Designing a minibinder against 6-carboxy-5,6,7,8-tetrahydropterin synthase

The target is 6-carboxy-5,6,7,8-tetrahydropterin synthase from Pseudomonadota. The site is a short stretch of strand with the loops and helices around it.

Target sequence: MGGSDDGFEFICTRRIEFDAAHRILNHESKCKMLHGHRYALEASFTAKKLDDLGRVIDFGTIREVLGSWVEEHLDHNTILSIKDKKLGGKISSETGQKIYYLKENPTAENIANHLLKEICPKLFAKKNVKCVAIKLYETPNCYVETK

Starting binder, 87 residues: GDGSDADRAREGARRYRRAVRRFRRLAARFRRKGDAGELTDDDLDEMIQLYNDLLVLASKYPAVRAELEALIARADEEVERIMEALQ

The binder lays its second helix across the target's Tyr100 and Tyr101, between Glu72 and Lys103, while its third helix meets the target's Ile82 and Lys85. All structures and binding changes here come from prediction, not experiment. Each variant is built on and compared with the reference, the best design so far. Mutations are always in the binder, and the partners they touch belong to the target.

We begin with A6D/I48M/Q49A. Ile48 rests against the target's Ile82, Tyr101 and Lys103, Gln49 grazes His114, Ile119 and Lys122, and Ala6 has no steady partner. The modelled interface deteriorates sharply. The binder shifts, Met48 trades Lys103 for Lys85, and neither Ala49 nor Asp6 engages. Reshaping the middle of the second helix may have unseated it.

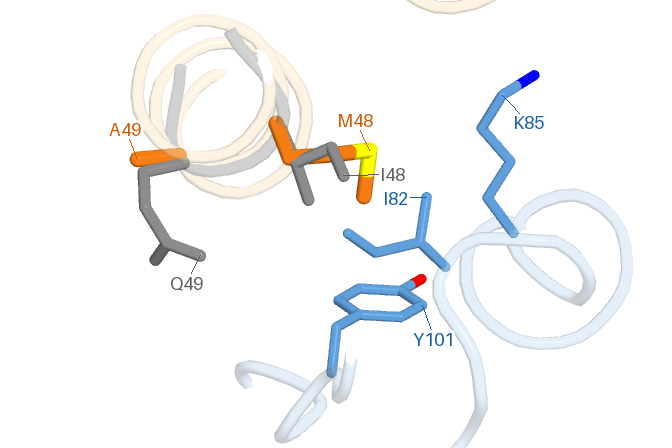
I48M and Q49A by the target's Ile82, Lys85 and Tyr101, with the old binder laid onto the new pose (old side chains gray, new orange, target blue). In every panel, a dashed line is a polar contact in that particular model; the text goes by what most predictions agree on, which may be fewer bonds.

Q49M/Y51F/L55R changes the lightly engaged Gln49, along with Tyr51, which lies against Lys85 and Tyr101, and Leu55, against Lys98 and Tyr101. Predicted affinity is higher, and this becomes the reference. Met49 settles against His114 and Glu118, Phe51 adds Ile82, and Arg55 hydrogen-bonds to Ser92 and the Lys98 backbone. Fuller nonpolar packing and a long donor reaching the loop could both contribute.

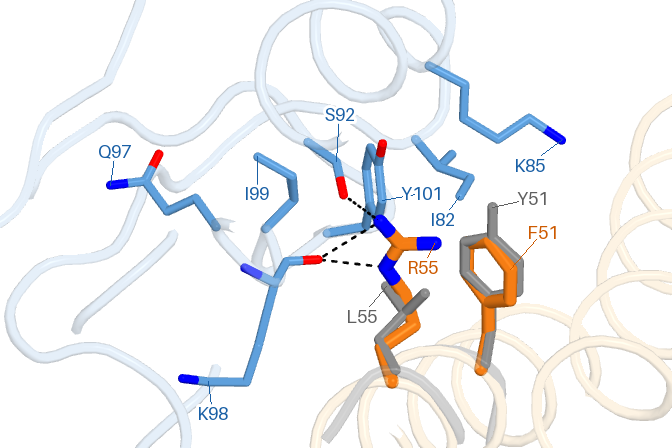
L55R and Y51F with the target's Ile82, Ser92, Lys98 and Tyr101.

In S59N/K60Y/D76N, the original Ser59 touches Lys98, while Lys60 and Asp76 form salt bridges with Glu72 and Lys85. The combination is predicted to be very damaging. Asn59 keeps its neighbour, but Tyr60 and Asn76 offer neutral hydrogen bonds in place of ion pairs, probably a poor exchange beside these charges.

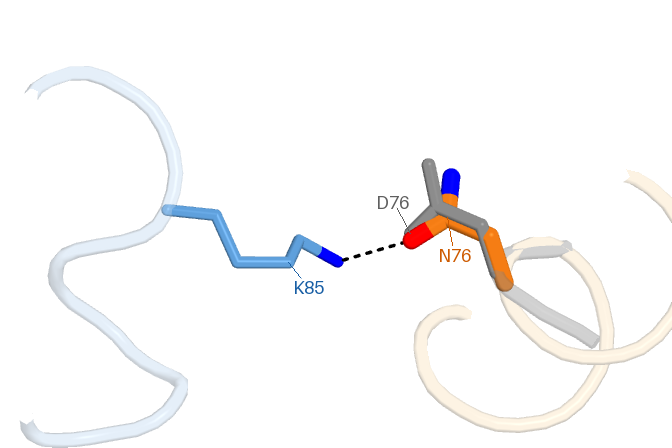
D76N beside the target's Lys85.

F51Y/D53I/R55L restores two starting residues, giving up the Phe51 packing and Arg55 hydrogen bonds, and replaces Asp53, which pairs with His73 and Lys122. Predicted affinity is much lower. The binder docks differently, with Tyr51, Ile53 and Leu55 against the target's Met33, Glu94 and Leu34. Losing polar anchors may leave its register poorly defined.

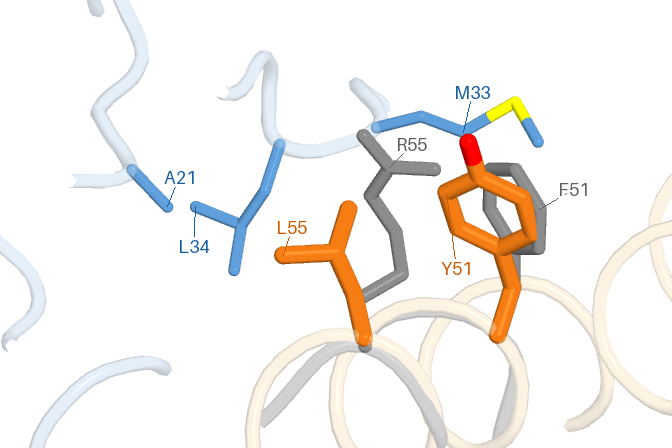
R55L and F51Y near the target's Met33 and Leu34, with the old binder laid onto the new pose.

Next comes D41W/E80L/M83Y. Asp41 touches Lys103, Glu80 pairs with Lys85, and the binder's Met83 covers Ile82. The modelled interface deteriorates badly. Trp41 still meets Lys103, but Leu80 finds no partner, Tyr83 moves to the target's Lys83, and Phe51 also leaves Ile82. Uncovering that hydrophobic residue and losing the salt bridge are both plausible costs.

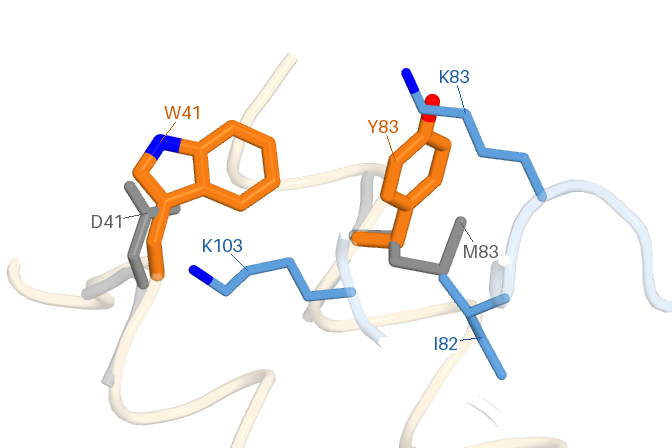
M83Y and D41W with the target's Ile82, Lys83 and Lys103.

D41Y/N52E/V56Y alters Asp41 beside Lys103, Val56 among Glu72, His73 and Lys98, and Asn52, which touches Tyr100 and hydrogen-bonds to the Tyr101 backbone. Predicted affinity falls steeply, and no reliable binding mode emerges. Glutamate lacks asparagine's side-chain donor and tyrosine may crowd the space of Val56, though neither idea can be checked without a pose.

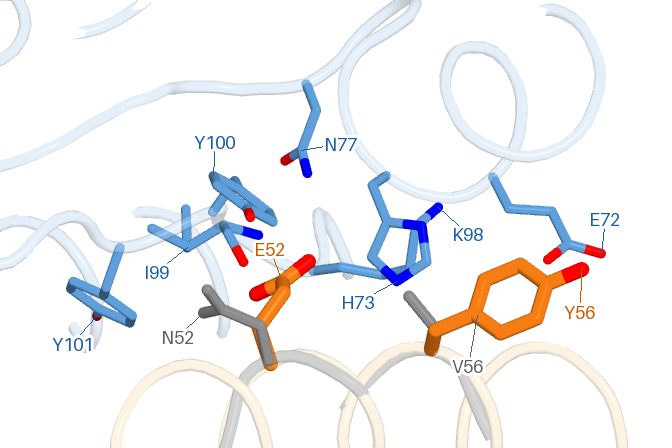
N52E and V56Y, laid onto the earlier pose, near the target's Glu72, His73, Tyr100 and Tyr101.

I48T/E80R replaces the isoleucine between Ile82, Tyr101 and Lys103 and the glutamate paired with Lys85. This is predicted to be severely damaging, leaving the binder's placement uncertain. Threonine would supply less nonpolar surface, and arginine could repel Lys85.

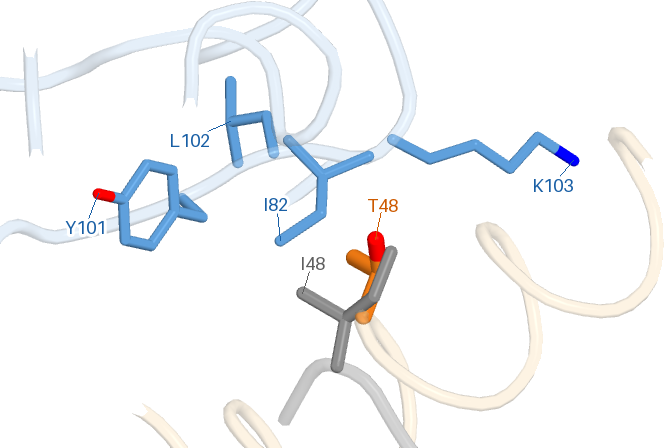
I48T with the target's Ile82, Tyr101 and Lys103.

In M49K/D53Y/S59E, the outgoing Met49 touches His114 and Glu118, Asp53 holds His73 and Lys122, and Ser59 touches Lys98. The modelled interface deteriorates greatly. Lys49 and Glu59 form salt bridges with Glu118 and Lys98, but Tyr53 has no steady partner and Arg55 loses its backbone hydrogen bond. Exposed ion pairs apparently cannot repay the lost packing and hydrogen bonding.

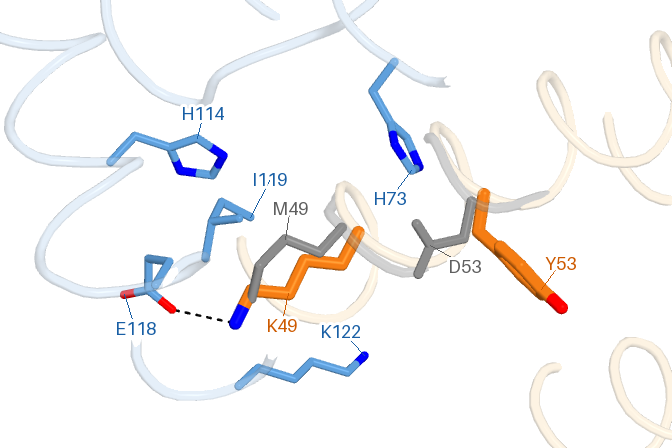
M49K and D53Y near the target's His73, His114, Glu118 and Lys122.

R55Q/K60E/M83I involves the arginine bonded to Ser92 and Lys98, the lysine paired with Glu72, and the methionine on Ile82. Predicted affinity is lower. Gln55 finds the Ile99 backbone and Ile83 stays on Ile82, whereas Glu60 faces Glu72 with the same charge, making repulsion a likely contributor.

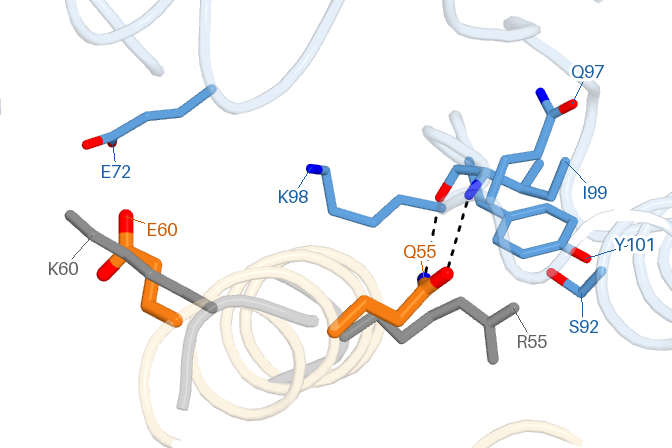
R55Q and K60E with the target's Glu72, Ser92, Lys98 and Ile99.

D45N/F51Y/R55L again reverts Phe51, on Ile82, Lys85 and Tyr101, and loop-bound Arg55. It also neutralises Asp45, which pairs with Lys103 but lies close to Glu118. The change is predicted to be highly damaging, with no convincing docking. The starting design docks with Tyr51 and Leu55, so the reversions alone seem an incomplete explanation.

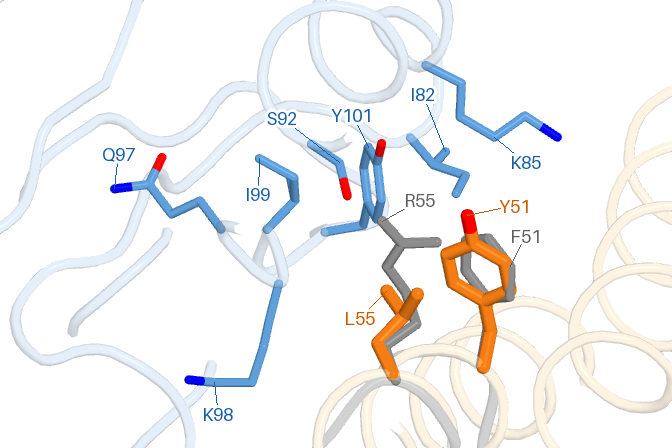
R55L and F51Y, laid onto the earlier pose, near the target's Ile82, Ser92, Lys98 and Tyr101.

I48D/N52L changes two neighbours of Tyr101: Ile48, against its side chain, and Asn52, bonded to its backbone. Predicted affinity is far lower, and the pose is unresolved. In the reference arrangement, this would put a charge on a nonpolar patch and deprive a backbone group of its partner.

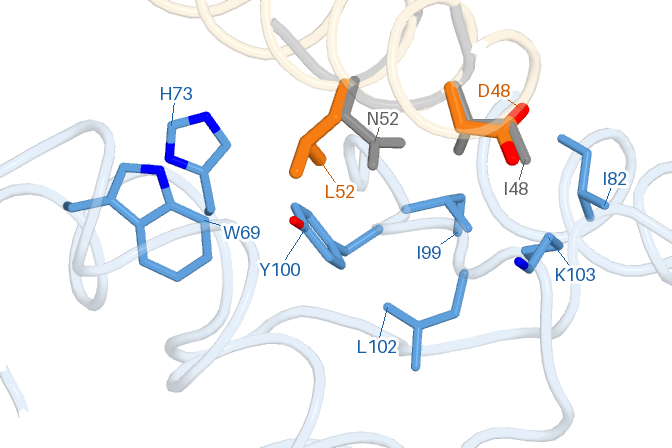
I48D and N52L, laid onto the earlier pose, near the target's Ile82, Tyr100 and Lys103.

D43T/D45S removes Asp43, which has no steady contact, and Asp45, between Lys103 and Glu118. The modelled interface improves, giving a new reference. Thr43 remains unengaged, while Ser45 hydrogen-bonds to both Lys103 and Glu118. The binder's Glu46 and Met49 now reach Lys122, and its Asp42 no longer crowds Glu118. A small hydroxyl probably suits this gap between opposite charges, although the mutations are not tested separately.

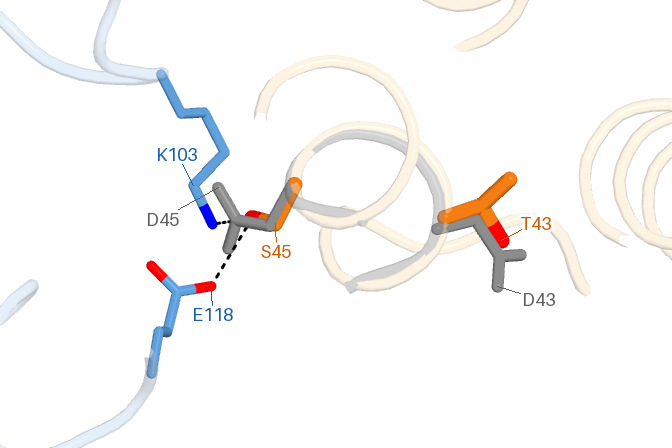
D45S and D43T with the target's Lys103 and Glu118.

S4T/K33R changes two first-helix residues without steady target contacts. It is predicted to be tolerated, with essentially no change, and the reference stays. Neither new side chain engages. Arg55 trades Ser92 for the Ile99 backbone, suggesting that it has alternative partners.

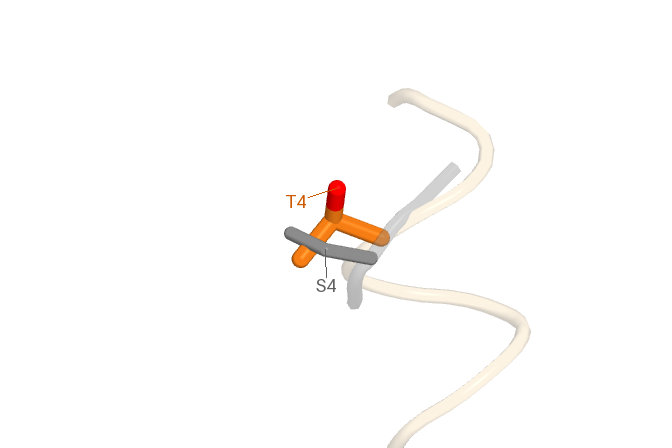
S4T, with no target residue close enough to draw.

I48K/E80Y replaces Ile48, amid Ile82, Tyr101 and Lys103, and Glu80, the partner of Lys85. Predicted affinity drops drastically, and the binder has no dependable placement. Lysine would bring positive charge to a largely nonpolar seat beside Lys103, while tyrosine cannot keep the salt bridge.

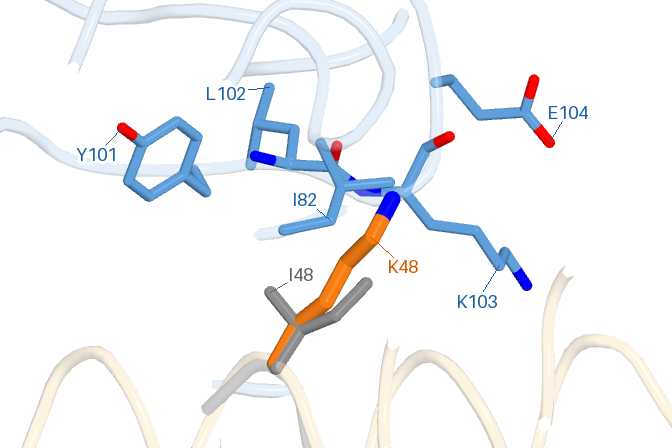
I48K, laid onto the earlier pose, near the target's Ile82, Tyr101 and Lys103.

F51V/R55A/E80L changes Phe51 on Ile82 and Tyr101, Arg55 at Ser92 and Lys98, and Glu80 at Lys85. The modelled interface deteriorates. Val51 only brushes Lys85, Ala55 scarcely reaches Lys98, and Leu80 is unpaired. The shorter side chains at 51 and 55 seem unable to span the gap.

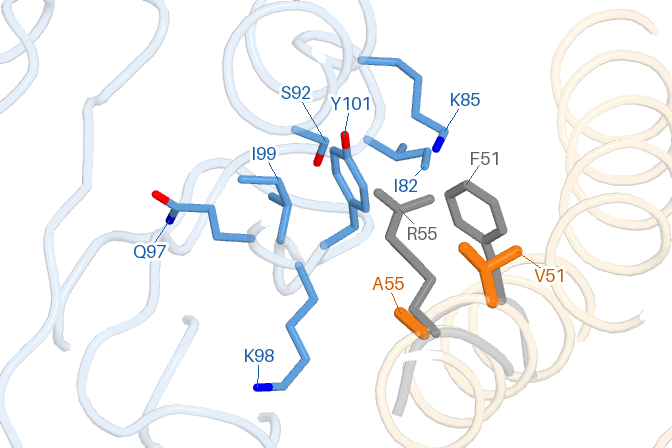
R55A and F51V near the target's Ile82, Lys85, Lys98 and Tyr101.

In D41S/M49F/M83E, the original Asp41 touches Lys103, Met49 spans His114, Glu118 and Lys122, and Met83 covers Ile82. This is predicted to be strongly damaging, and no trustworthy pose results. A rigid ring may fit less readily than flexible methionine, and glutamate is a poor cover for isoleucine.

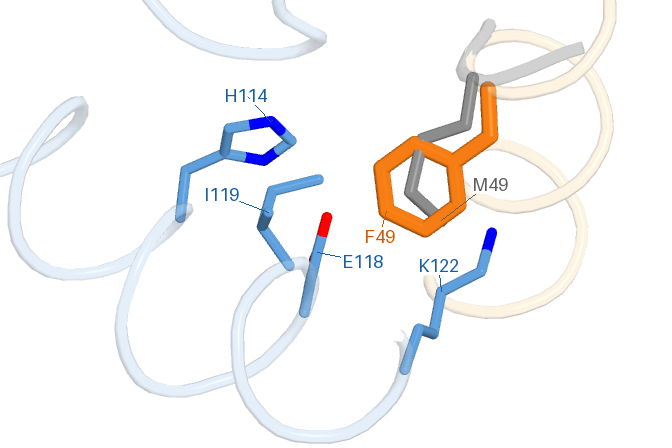
M49F by the target's His114, Glu118 and Lys122.

S45D/V56A/Y61N alters Ser45 between Lys103 and Glu118, Val56 against Glu72, His73 and Lys98, and unengaged Tyr61. Predicted affinity is much lower. Asp45 regains Lys103 as a salt-bridge partner but again sits near Glu118, and Ala56 reaches only Glu72. Glu46 loses Lys122, and Met49 leaves His114 and Glu118. Renewed repulsion and thinner packing probably both matter.

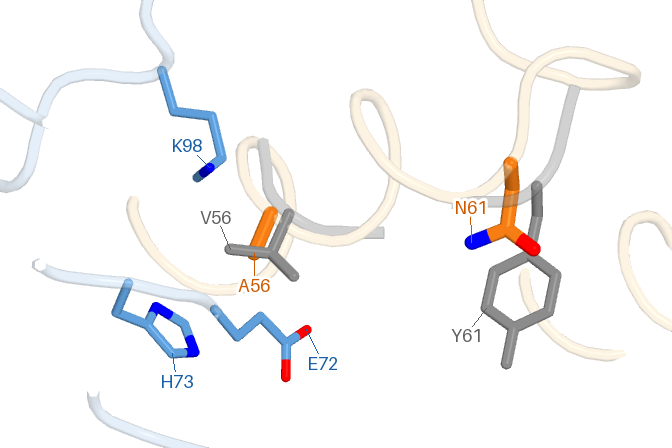
V56A and Y61N with the target's Glu72, His73 and Lys98.

E46V/D76E/E80K changes Glu46, paired with Lys122, and Asp76 and Glu80, both paired with Lys85. The modelled interface deteriorates. Glu76 keeps a salt bridge, but Val46 and Lys80 have no steady partners. Asp53 picks up Lys122, which the binder's Arg22 now also approaches. Poorer charge matching is the likely cost.

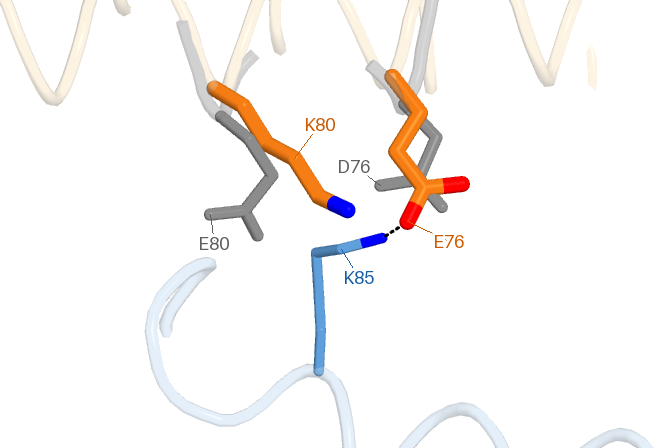
D76E and E80K beside the target's Lys85.

R31H/E67Q changes residues in the first and third helices, neither in steady contact with the target. Predicted affinity is about the same, and the reference is kept. The replacements also stay clear, while Arg55 again exchanges Ser92 for the Ile99 backbone.

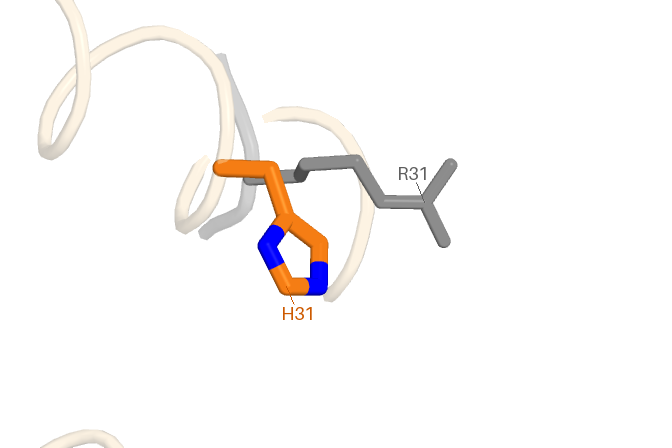
R31H, with no target residue near enough to show.

The best design overall carries D43T/D45S/Q49M/Y51F/L55R. Its interface is confidently modelled, and its predicted affinity is higher than the starting design's.

Final sequence: GDGSDADRAREGARRYRRAVRRFRRLAARFRRKGDAGELTDDTLSEMIMLFNDLRVLASKYPAVRAELEALIARADEEVERIMEALQ

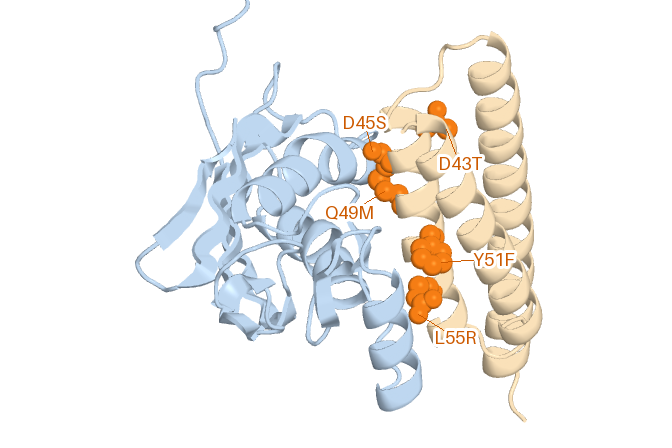
The final complex, target pale blue and binder pale orange, with side chains that differ from the start as orange spheres.

Since the mutations come in groups, the preference at each position is an inference. The predictions favor a nonpolar centre, with the binder's Ile48 and Phe51 over the target's Ile82 and Tyr101, and Val79 and Met83 completing the cover of Ile82. Flexible Met49 suits the target helix bearing His114 and Glu118, and compact Val56 fits beside His73. Among the binder's polar residues, they favor Asn52 at the Tyr101 backbone, Asp53 at His73, a long donor such as Arg55 at the Lys98 loop, and small, neutral Ser45 between Lys103 and Glu118.

Around the rim they favor complementary charges, with acids at binder positions 76 and 80 for Lys85, an acid at 46 for Lys122, and lysine at 60 for Glu72. They argue against polar or charged residues at 48, an acid at 45, bulky replacements at 53 and 56, shrinking 51 and 55, and giving up established packing or hydrogen bonds for new surface salt bridges.